# Fitting a nanobody to a DUF2262 protein

A tryptophan sits on a loop at one side of this binding site, next to a stretch of β-strands where hydrophobic side chains mingle with acidic ones. The target is a DUF2262 domain-containing protein from Verrucomicrobiaceae, possibly just one domain of it, and the binder is a nanobody. None of these binders has been made or tested, so every structure and outcome is a computed prediction.

Target sequence: MPPVPHSQIFEQFVWDNELPEWSTLDGVYRGHPENEIEVALVGDSERTLDWADFLQMSEAAWHLLMAHETRMLRDFATEIHHKHQAYFGDRWKRTSEDLLSELSLRLVCFYADGSAHLWYSGTAAFNHLDVDLGLDSDLRVTEVRFDG

Starting nanobody: QVQLQESGGGLVQPGGSLRLSCAASGLSKFINAIGWFRQAPGKEREFVAMIFLKDGSTDYADSVKGRFTISRDNGKNTVYLQMDSLKPEDTAVYYCAARDIRLFPLSGPEQFYSWGQGTQVTVSS

Here is the predicted structure of the unmutated complex.
Amino acid sequence: MPPVPHSQIFEQFVWDNELPEWSTLDGVYRGHPENEIEVALVGDSERTLDWADFLQMSEAAWHLLMAHETRMLRDFATEIHHKHQAYFGDRWKRTSEDLLSELSLRLVCFYADGSAHLWYSGTAAFNHLDVDLGLDSDLRVTEVRFDG
Amino acid sequence: QVQLQESGGGLVQPGGSLRLSCAASGLSKFINAIGWFRQAPGKEREFVAMIFLKDGSTDYADSVKGRFTISRDNGKNTVYLQMDSLKPEDTAVYYCAARDIRLFPLSGPEQFYSWGQGTQVTVSS
Repeated sequence: MPPVPHSQIFEQFVWDNELPEWSTLDGVYRGHPENEIEVALVGDSERTLDWADFLQMSEAAWHLLMAHETRMLRDFATEIHHKHQAYFGDRWKRTSEDLLSELSLRLVCFYADGSAHLWYSGTAAFNHLDVDLGLDSDLRVTEVRFDG
Repeated sequence: QVQLQESGGGLVQPGGSLRLSCAASGLSKFINAIGWFRQAPGKEREFVAMIFLKDGSTDYADSVKGRFTISRDNGKNTVYLQMDSLKPEDTAVYYCAARDIRLFPLSGPEQFYSWGQGTQVTVSS
């Protein structure tokens, strides 16, 4: 179990030793207007990690993501709308922007290679399914997935 | 810590039925699905079915659609696989596994961890 690094923005880190090949250090961000956001630093068993450096890089990535989160969703709004129609059909006659308003960010995972994952919970428009955004090491969205 | 225990396997004739159980304990909030996989001798482990814990939606491999039903006990973390119209091709060791949303960048079975020990299903005349 690594020593828990001090974070200026994430609190309550908990070491999760249940992952067989990866270590995670889970924290909470409390600055979101509607709810707490879970944050996970997901290690890599193939790599020696400086968790303090990993945290610092993750904090920098966090600030970029939070400054641009809504814009990132809008950049992928057409794909989200297409996947919603494929999954639920035309019964839910919602615009792309209506669908984006039905998503709440609940978890951000940062990975040792610099990539990230944003996990959103949906409301009734998504039948409460989750929407997952995969981000590459430049924090560009490369994948949208519905989990349901 | 997540622990999974399969039961309900056995020997059955073609056309018969079995119900497998997966008793789960220690599920964290990061576990969003429980799935069944199977492995026949000399073959790789293949996906059979999964159920999402949040809304109960299900997904099935094409080879079992219409014959197998995955379900979950309300208020308990027990997941069932009802297997009807069994064929000799369904003979395999069946495993349940939990899916952790933090393993998102991994593909296939690697998103699942905490596997049970397996239960043998044999379909033979």

Numbering runs sequentially along each chain and follows no antibody scheme. Each trial makes one or more replacements in the parent, the best design so far.

## Trial 1: K29R

Does binding survive K29R intact?

Result: Yes, it is predicted to hold steady. The binder's K29, in CDR1, forms a salt bridge with the target's E38. Arginine keeps that bridge and adds some packing against E38, so either positive side chain seems to serve. The parent stays.

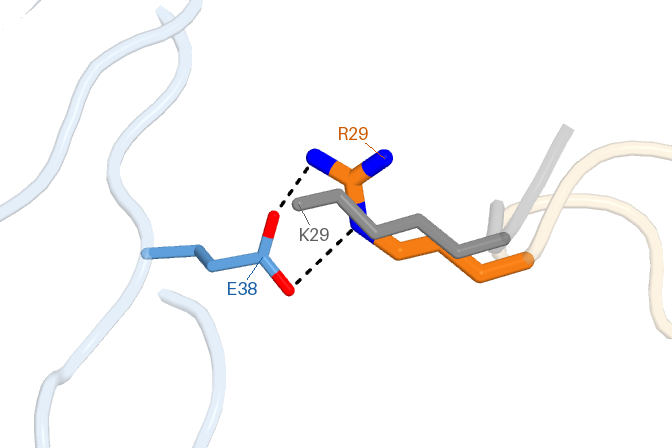
K29R beside the target's E38, with the old side chain gray, the new one orange and target residues blue. Each close-up shows one of several predicted models, with close polar atoms joined by dashes; the text counts only contacts that most of the models share.

## Trial 2: D55S

Should the D55S variant bind worse than the parent?

Result: No, it is predicted to bind better. The CDR2 aspartate only grazes the target's L129, whereas serine rests against H128. The binder also gains hydrogen bonds elsewhere: N32 to the target's D147, and K54 to S121 and the backbone of G122. Removing a negative charge near an acidic surface may help these neighbors settle. This variant becomes the parent.

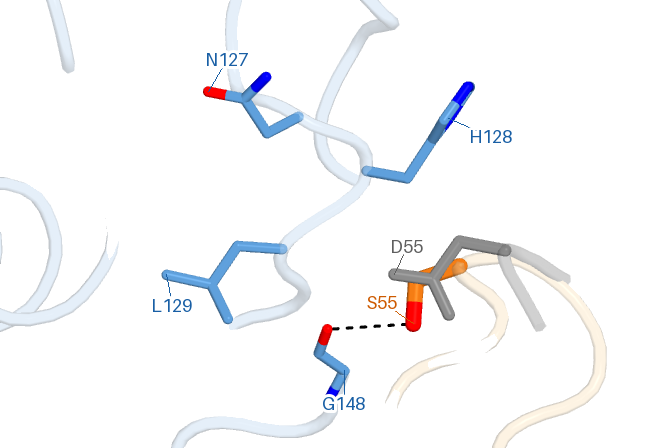
D55S with the target's N127, H128, L129 and G148.

## Trial 3: Y113K

Is the Y113K variant a stronger binder than the parent, or a weaker one?

Result: Neither; predicted binding is about equal. The CDR3 tyrosine lies against the target's E18, L19 and P20. Lysine still touches L19 and P20 and forms a salt bridge with E18, perhaps an even trade for the ring. The replacement is not kept.

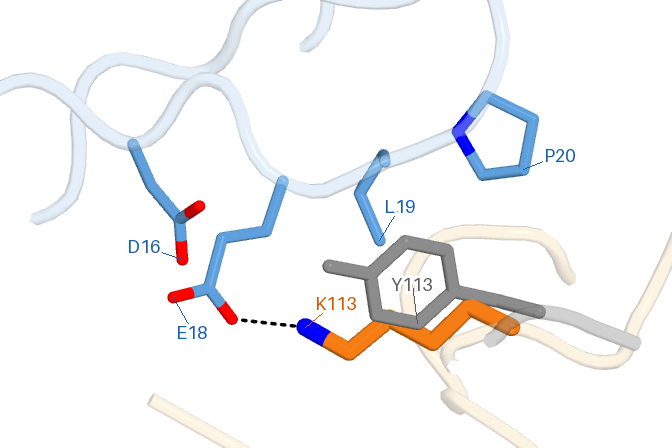
Y113K with the target's D16, E18, L19 and P20.

## Trial 4: L103D/F104L/Q111A

Does binding hold up under L103D/F104L/Q111A?

Result: No, it is predicted to weaken sharply. In the parent's CDR3, L103 sits against the target's L19 and W22, F104 spreads across H117, D132, G134, E143 and R145, and Q111 brushes R145. The variant cannot be placed reliably on the target. Putting a charge against hydrophobic residues and losing a broad ring are both plausible causes. The parent stays.

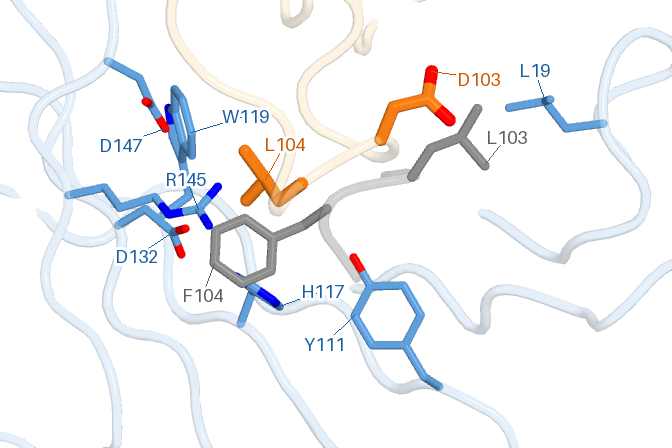
L103D and F104L with the target's L19, Y111, H117, W119, D132, R145 and D147.

## Trial 5: K29R

With S55 now in place, should K29R bind worse than the parent?

Result: No, it should bind about the same, by prediction. Lysine and arginine both pack and pair with the target's E38. The binder's K54 loses its hydrogen bonds to S121 and G122, at no evident net cost. K29 stays.

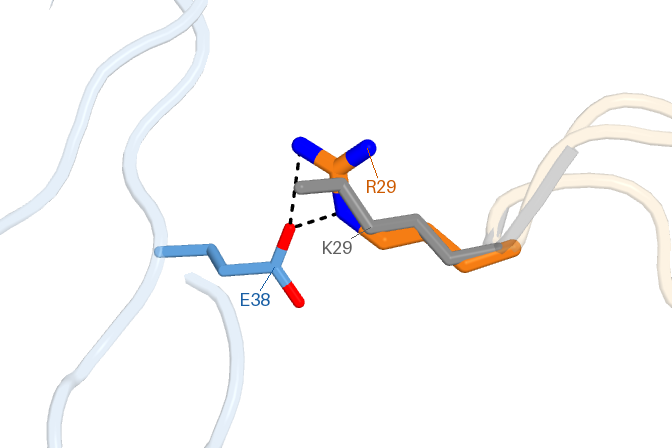
K29R with the target's E38.

## Trial 6: R99P/D100G/Y113F

Which better describes R99P/D100G/Y113F, a stronger binder or a weaker one?

Result: A far weaker one, as modelled. In the parent's CDR3, R99 pairs with the target's D147 despite the like charge of R145 nearby, D100 touches L19, and Y113 covers E18 through P20. No dependable binding arrangement emerges for the variant. Proline cannot form that salt bridge, and a rigid proline beside a flexible glycine may reshape the loop. The parent stays.

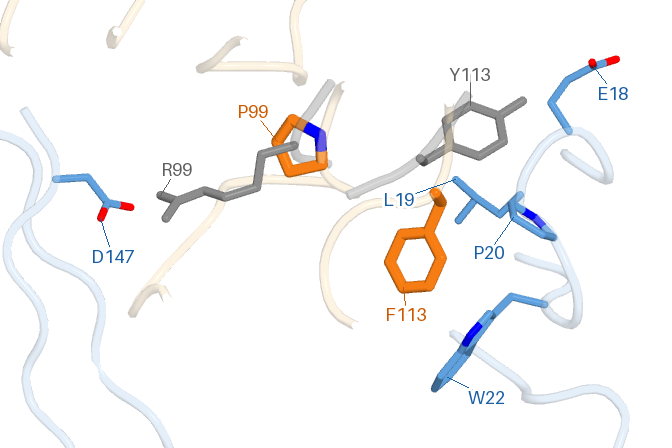
R99P and Y113F, laid onto the parent's pose, with the target's E18, L19, P20, W22 and D147.

## Trial 7: R99N/F104L/L106F

Does binding come through R99N/F104L/L106F intact?

Result: No, the prediction is weaker binding. N99 has no lasting contact to replace the bridge to the target's D147. L104 meets only W119, giving up the phenylalanine's wide footprint, while F106 leans on W22 as leucine does. The hydrogen bonds from the binder's N32 and K54 also disappear. These losses could explain the decline, though no one replacement can be blamed. The parent stays.

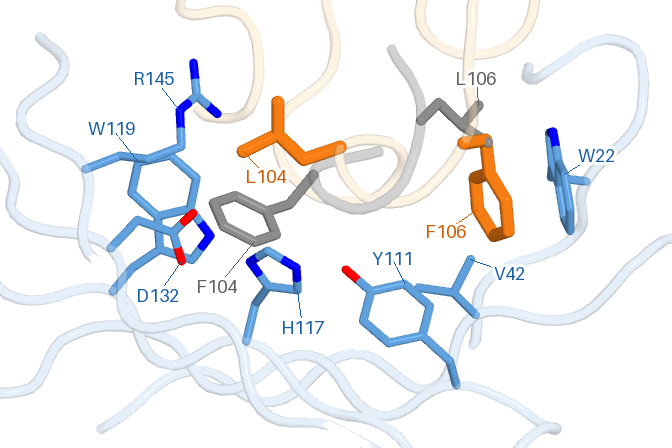
F104L and L106F with the target's W22, V42, Y111, H117, W119, D132 and R145.

## Trial 8: I101Y/L106R/Y113K

Should we expect I101Y/L106R/Y113K to bind worse than the parent?

Result: No, it is expected to bind better. In CDR3, I101 touches the target's H117 and W119. Tyrosine lies against L107, W119 and D130 and hydrogen-bonds to D130, suiting a patch that is part hydrophobic and part acidic. R106 keeps the leucine's contact with W22, and K113 now bridges to both D16 and E18.

Added positive charge may complement this acidic surface. Y113K alone made little difference, but the gain cannot be assigned to either of the other replacements. All three go into the new parent.

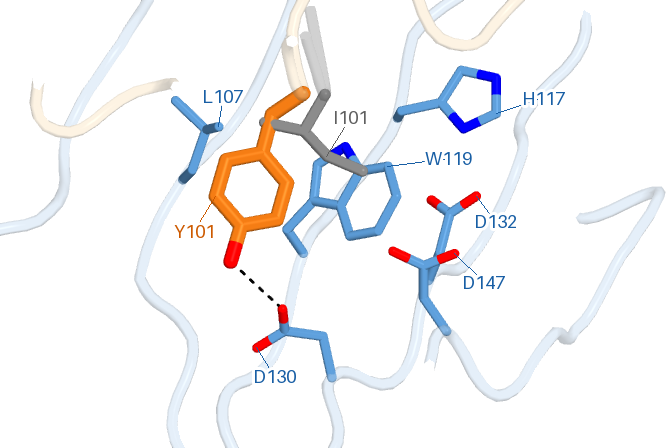
I101Y with the target's L107, H117, W119, D130, D132 and D147.

## Trial 9: L103G

Is the L103G variant stronger or weaker than the parent?

Result: Much weaker, according to the prediction. The binder's L103 packs against the target's W22, which glycine hardly reaches. The binder's D100 picks up contact with W22, but R102 loses V42 and F104 loses W119. Leucine probably both covers the tryptophan and steadies this part of CDR3. The parent stays.

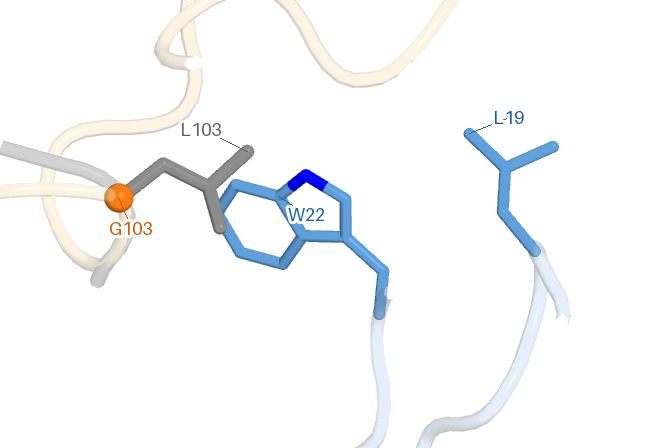
L103G with the target's L19 and W22.

## Trial 10: K29R/L103G/P109E

Does binding withstand K29R/L103G/P109E?

Result: No, modelled binding falls steeply. R29 keeps the bridge to the target's E38, and CDR3 position 109 makes no consistent contact as proline or glutamate. G103 again all but lets go of W22, and the binder's K113 loses its bridge to E18. Since L103G causes a large drop alone, it is the likeliest cause here. The parent stays.

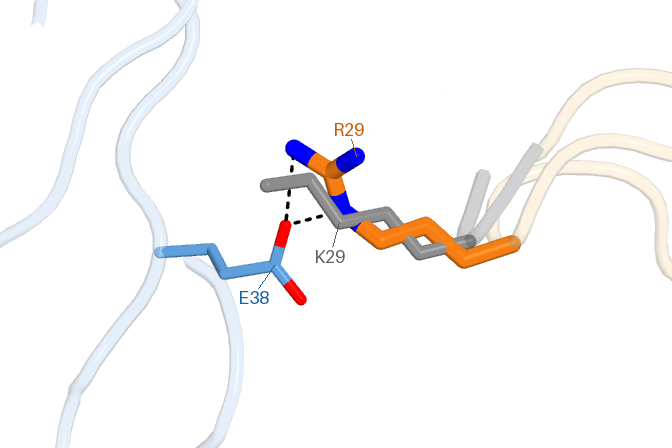
K29R with the target's E38.

## Trial 11: R102F

Should the R102F variant bind worse than the parent?

Result: Yes, it is predicted to bind far worse. The binder's R102, in CDR3, forms salt bridges with the target's D16 and D26 and a hydrogen bond with T24. It also packs against T24, A40, V42 and C109, while its backbone bonds to Y111. With phenylalanine, no reliable placement is found. A ring could offer packing but cannot pair with the aspartates, so this pocket appears to need arginine's reach and charge. R102 stays.

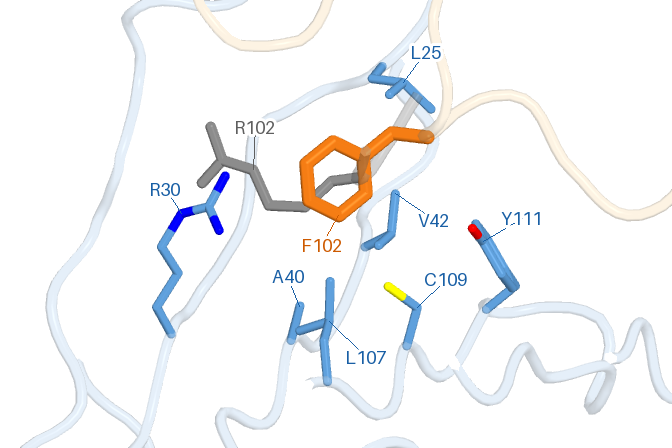
R102F with the target's L25, R30, A40, V42, L107, C109 and Y111.

## Trial 12: F30I/R99N/S114Y

Which describes F30I/R99N/S114Y, stronger binding or weaker?

Result: Far weaker predicted binding. The CDR1 residue F30 rests on the target's D26 and L107, but isoleucine finds no stable contact. N99 again gives up D147. Y114, at the end of CDR3, packs against E18, which serine only skims. The binder shifts, bringing its D100 close to the target's like-charged D16. Losing two separate footholds may allow that movement. The parent stays.

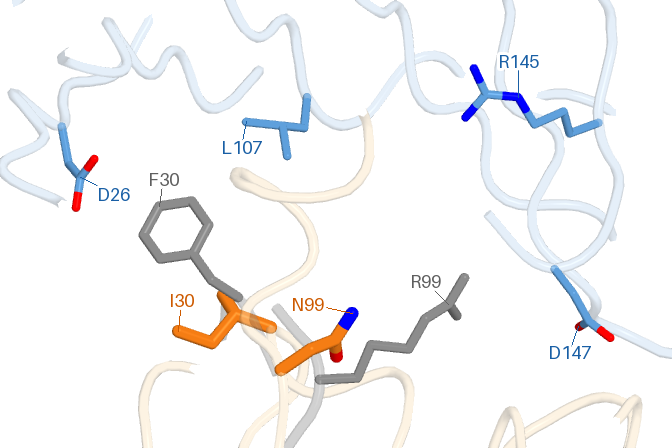
F30I and R99N with the target's D26, L107, R145 and D147.

## Trial 13: K29H/K54Y/S55H

Does binding survive K29H/K54Y/S55H?

Result: It is predicted to weaken greatly. H29 makes a hydrogen bond to the target's E38 in place of the salt bridge. In CDR2, Y54 holds nothing consistently, whereas lysine bonds to S121 and pairs with D130. H55 packs on L129, which serine barely reaches. Removing two positive charges that face acids is a likely explanation, though neither loss is tried alone. The parent stays.

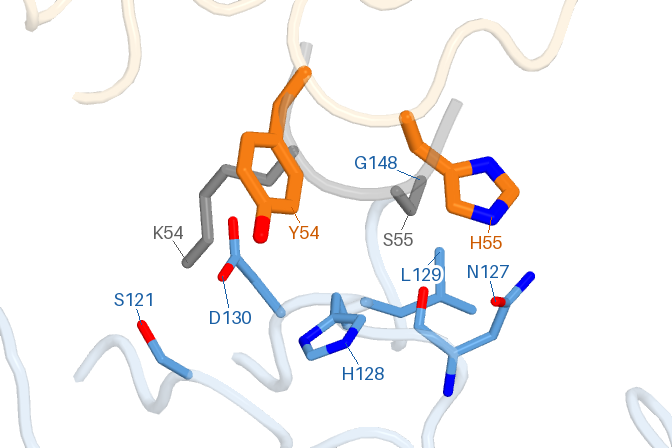
K54Y and S55H with the target's S121, N127, H128, L129, D130 and G148.

## Trial 14: L103K/F104Q/P105V

Should L103K/F104Q/P105V bind worse than the parent?

Result: Yes, much worse in the prediction. K103 still reaches the target's W22. Q104 packs against and hydrogen-bonds to H117 but drops the ring's contacts with W119 and R145, and V105 loses the proline's contact with Y111. The binder shifts, and CDR1 loses packing against E38 and D26. Together, the original three residues may give CDR3 a shape and a hydrophobic face that the replacements lack. The parent stays.

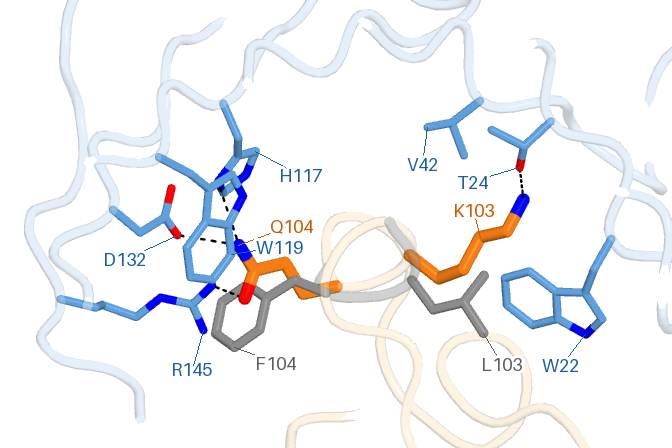
L103K and F104Q with the target's W22, T24, V42, H117, W119, D132 and R145.

## Trial 15: S55D/F104I/K113L

Is S55D/F104I/K113L a stronger binder than the parent, or a weaker one?

Result: A weaker one, as computed. D55 restores the charge removed in trial 2 and only brushes the target's N127. I104 keeps W119 but loses H117 and R145. L113 touches P20 and forfeits the bridges to D16 and E18. The binder's R106 gains a bridge to the target's D113, apparently too little to compensate. The parent stays.

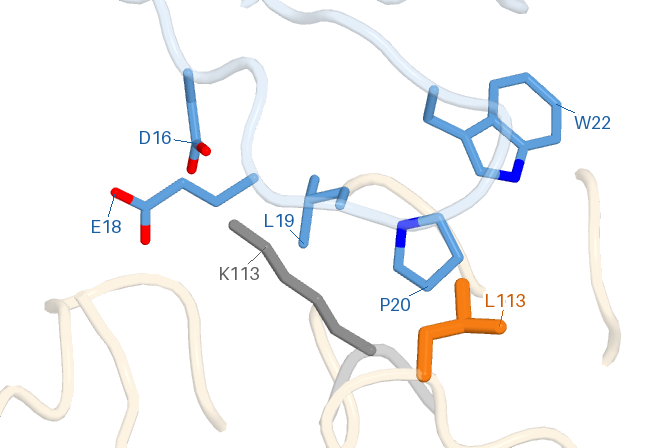
K113L with the target's D16, E18, L19, P20 and W22.

## Trial 16: R99H/Y101R/K113G

Is binding intact after R99H/Y101R/K113G?

Result: No, it is expected to weaken. R101 keeps the tyrosine's packing on the target's L107 and W119 and forms salt bridges with D130, D132 and D147. However, H99 loses its hold on D147, and G113 gives up D16 and E18. Those losses may outweigh the new bridges, but the effect of Y101R alone is unknown. The parent stays.

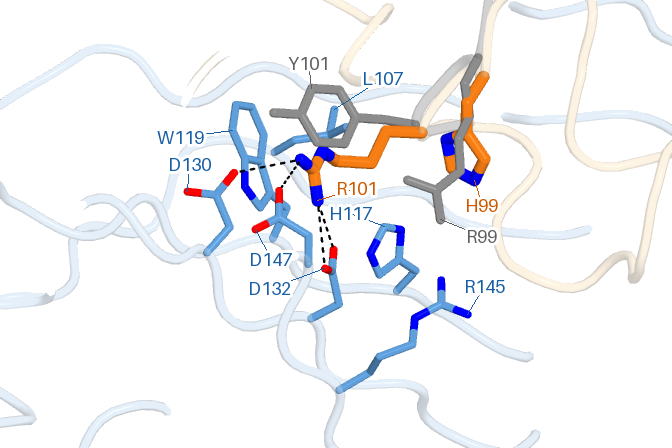
R99H and Y101R with the target's L107, H117, W119, D130, D132, R145 and D147.

## Trial 17: F30N

Should the F30N variant bind worse than the parent?

Result: Yes, it is predicted to be far worse. Asparagine leaves the phenylalanine's place on the target's D26 and L107 and only grazes D16. The binder's R102 loses its hydrogen bond to T24, and K113 its bridge to D16. Since isoleucine also fails to hold this spot in trial 12, the ring's size and shape may matter beyond its hydrophobicity. F30 stays.

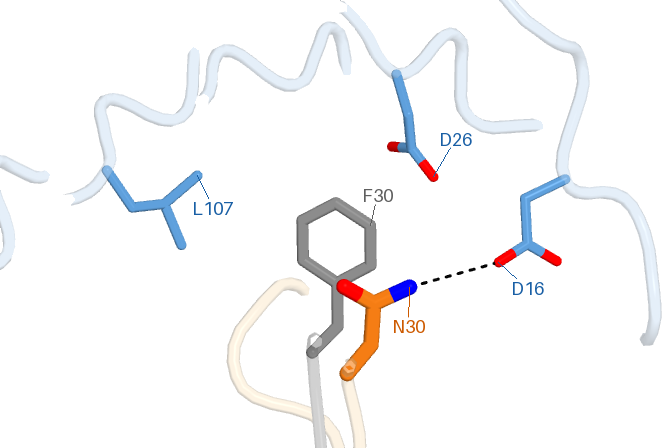
F30N with the target's D16, D26 and L107.

## What this target wants

The best design is the one from trial 8, carrying D55S/I101Y/L106R/Y113K. It is predicted to bind far better than the starting nanobody, with moderate confidence in the modelled interface.

Final nanobody: QVQLQESGGGLVQPGGSLRLSCAASGLSKFINAIGWFRQAPGKEREFVAMIFLKSGSTDYADSVKGRFTISRDNGKNTVYLQMDSLKPEDTAVYYCAARDYRLFPRSGPEQFKSWGQGTQVTVSS

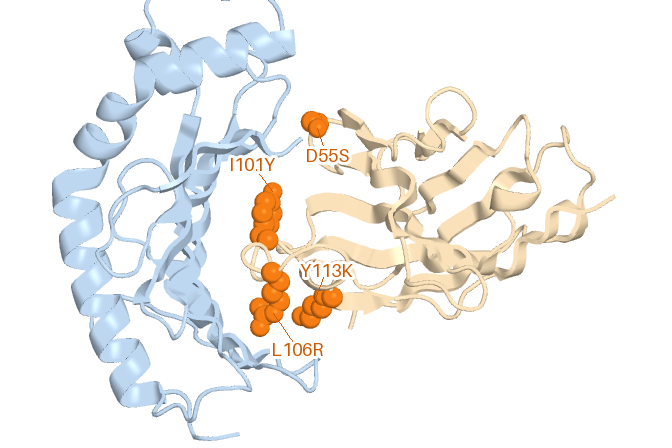
The final complex, with the target pale blue, the binder pale orange and the side chains that differ from the start as orange spheres.

The predictions most clearly favor three binder residues, each costly to replace alone: R102 reaching the target's D16 and D26, hydrophobic L103 against W22, and aromatic F30 over D26 and L107. They also favor small, uncharged serine over aspartate at 55, and accept lysine or arginine at 29 opposite E38.

On the less direct evidence of combined replacements, they favor K54 facing the target's D130, R99 facing D147, F104 across H117, W119 and R145, and P105 against Y111, along with the trio of Y101, R106 and K113. The changes to avoid are those that strip positive charges from their acidic partners, shrink the aromatic side chains, or put glycine or aspartate where L103 covers the target's tryptophan.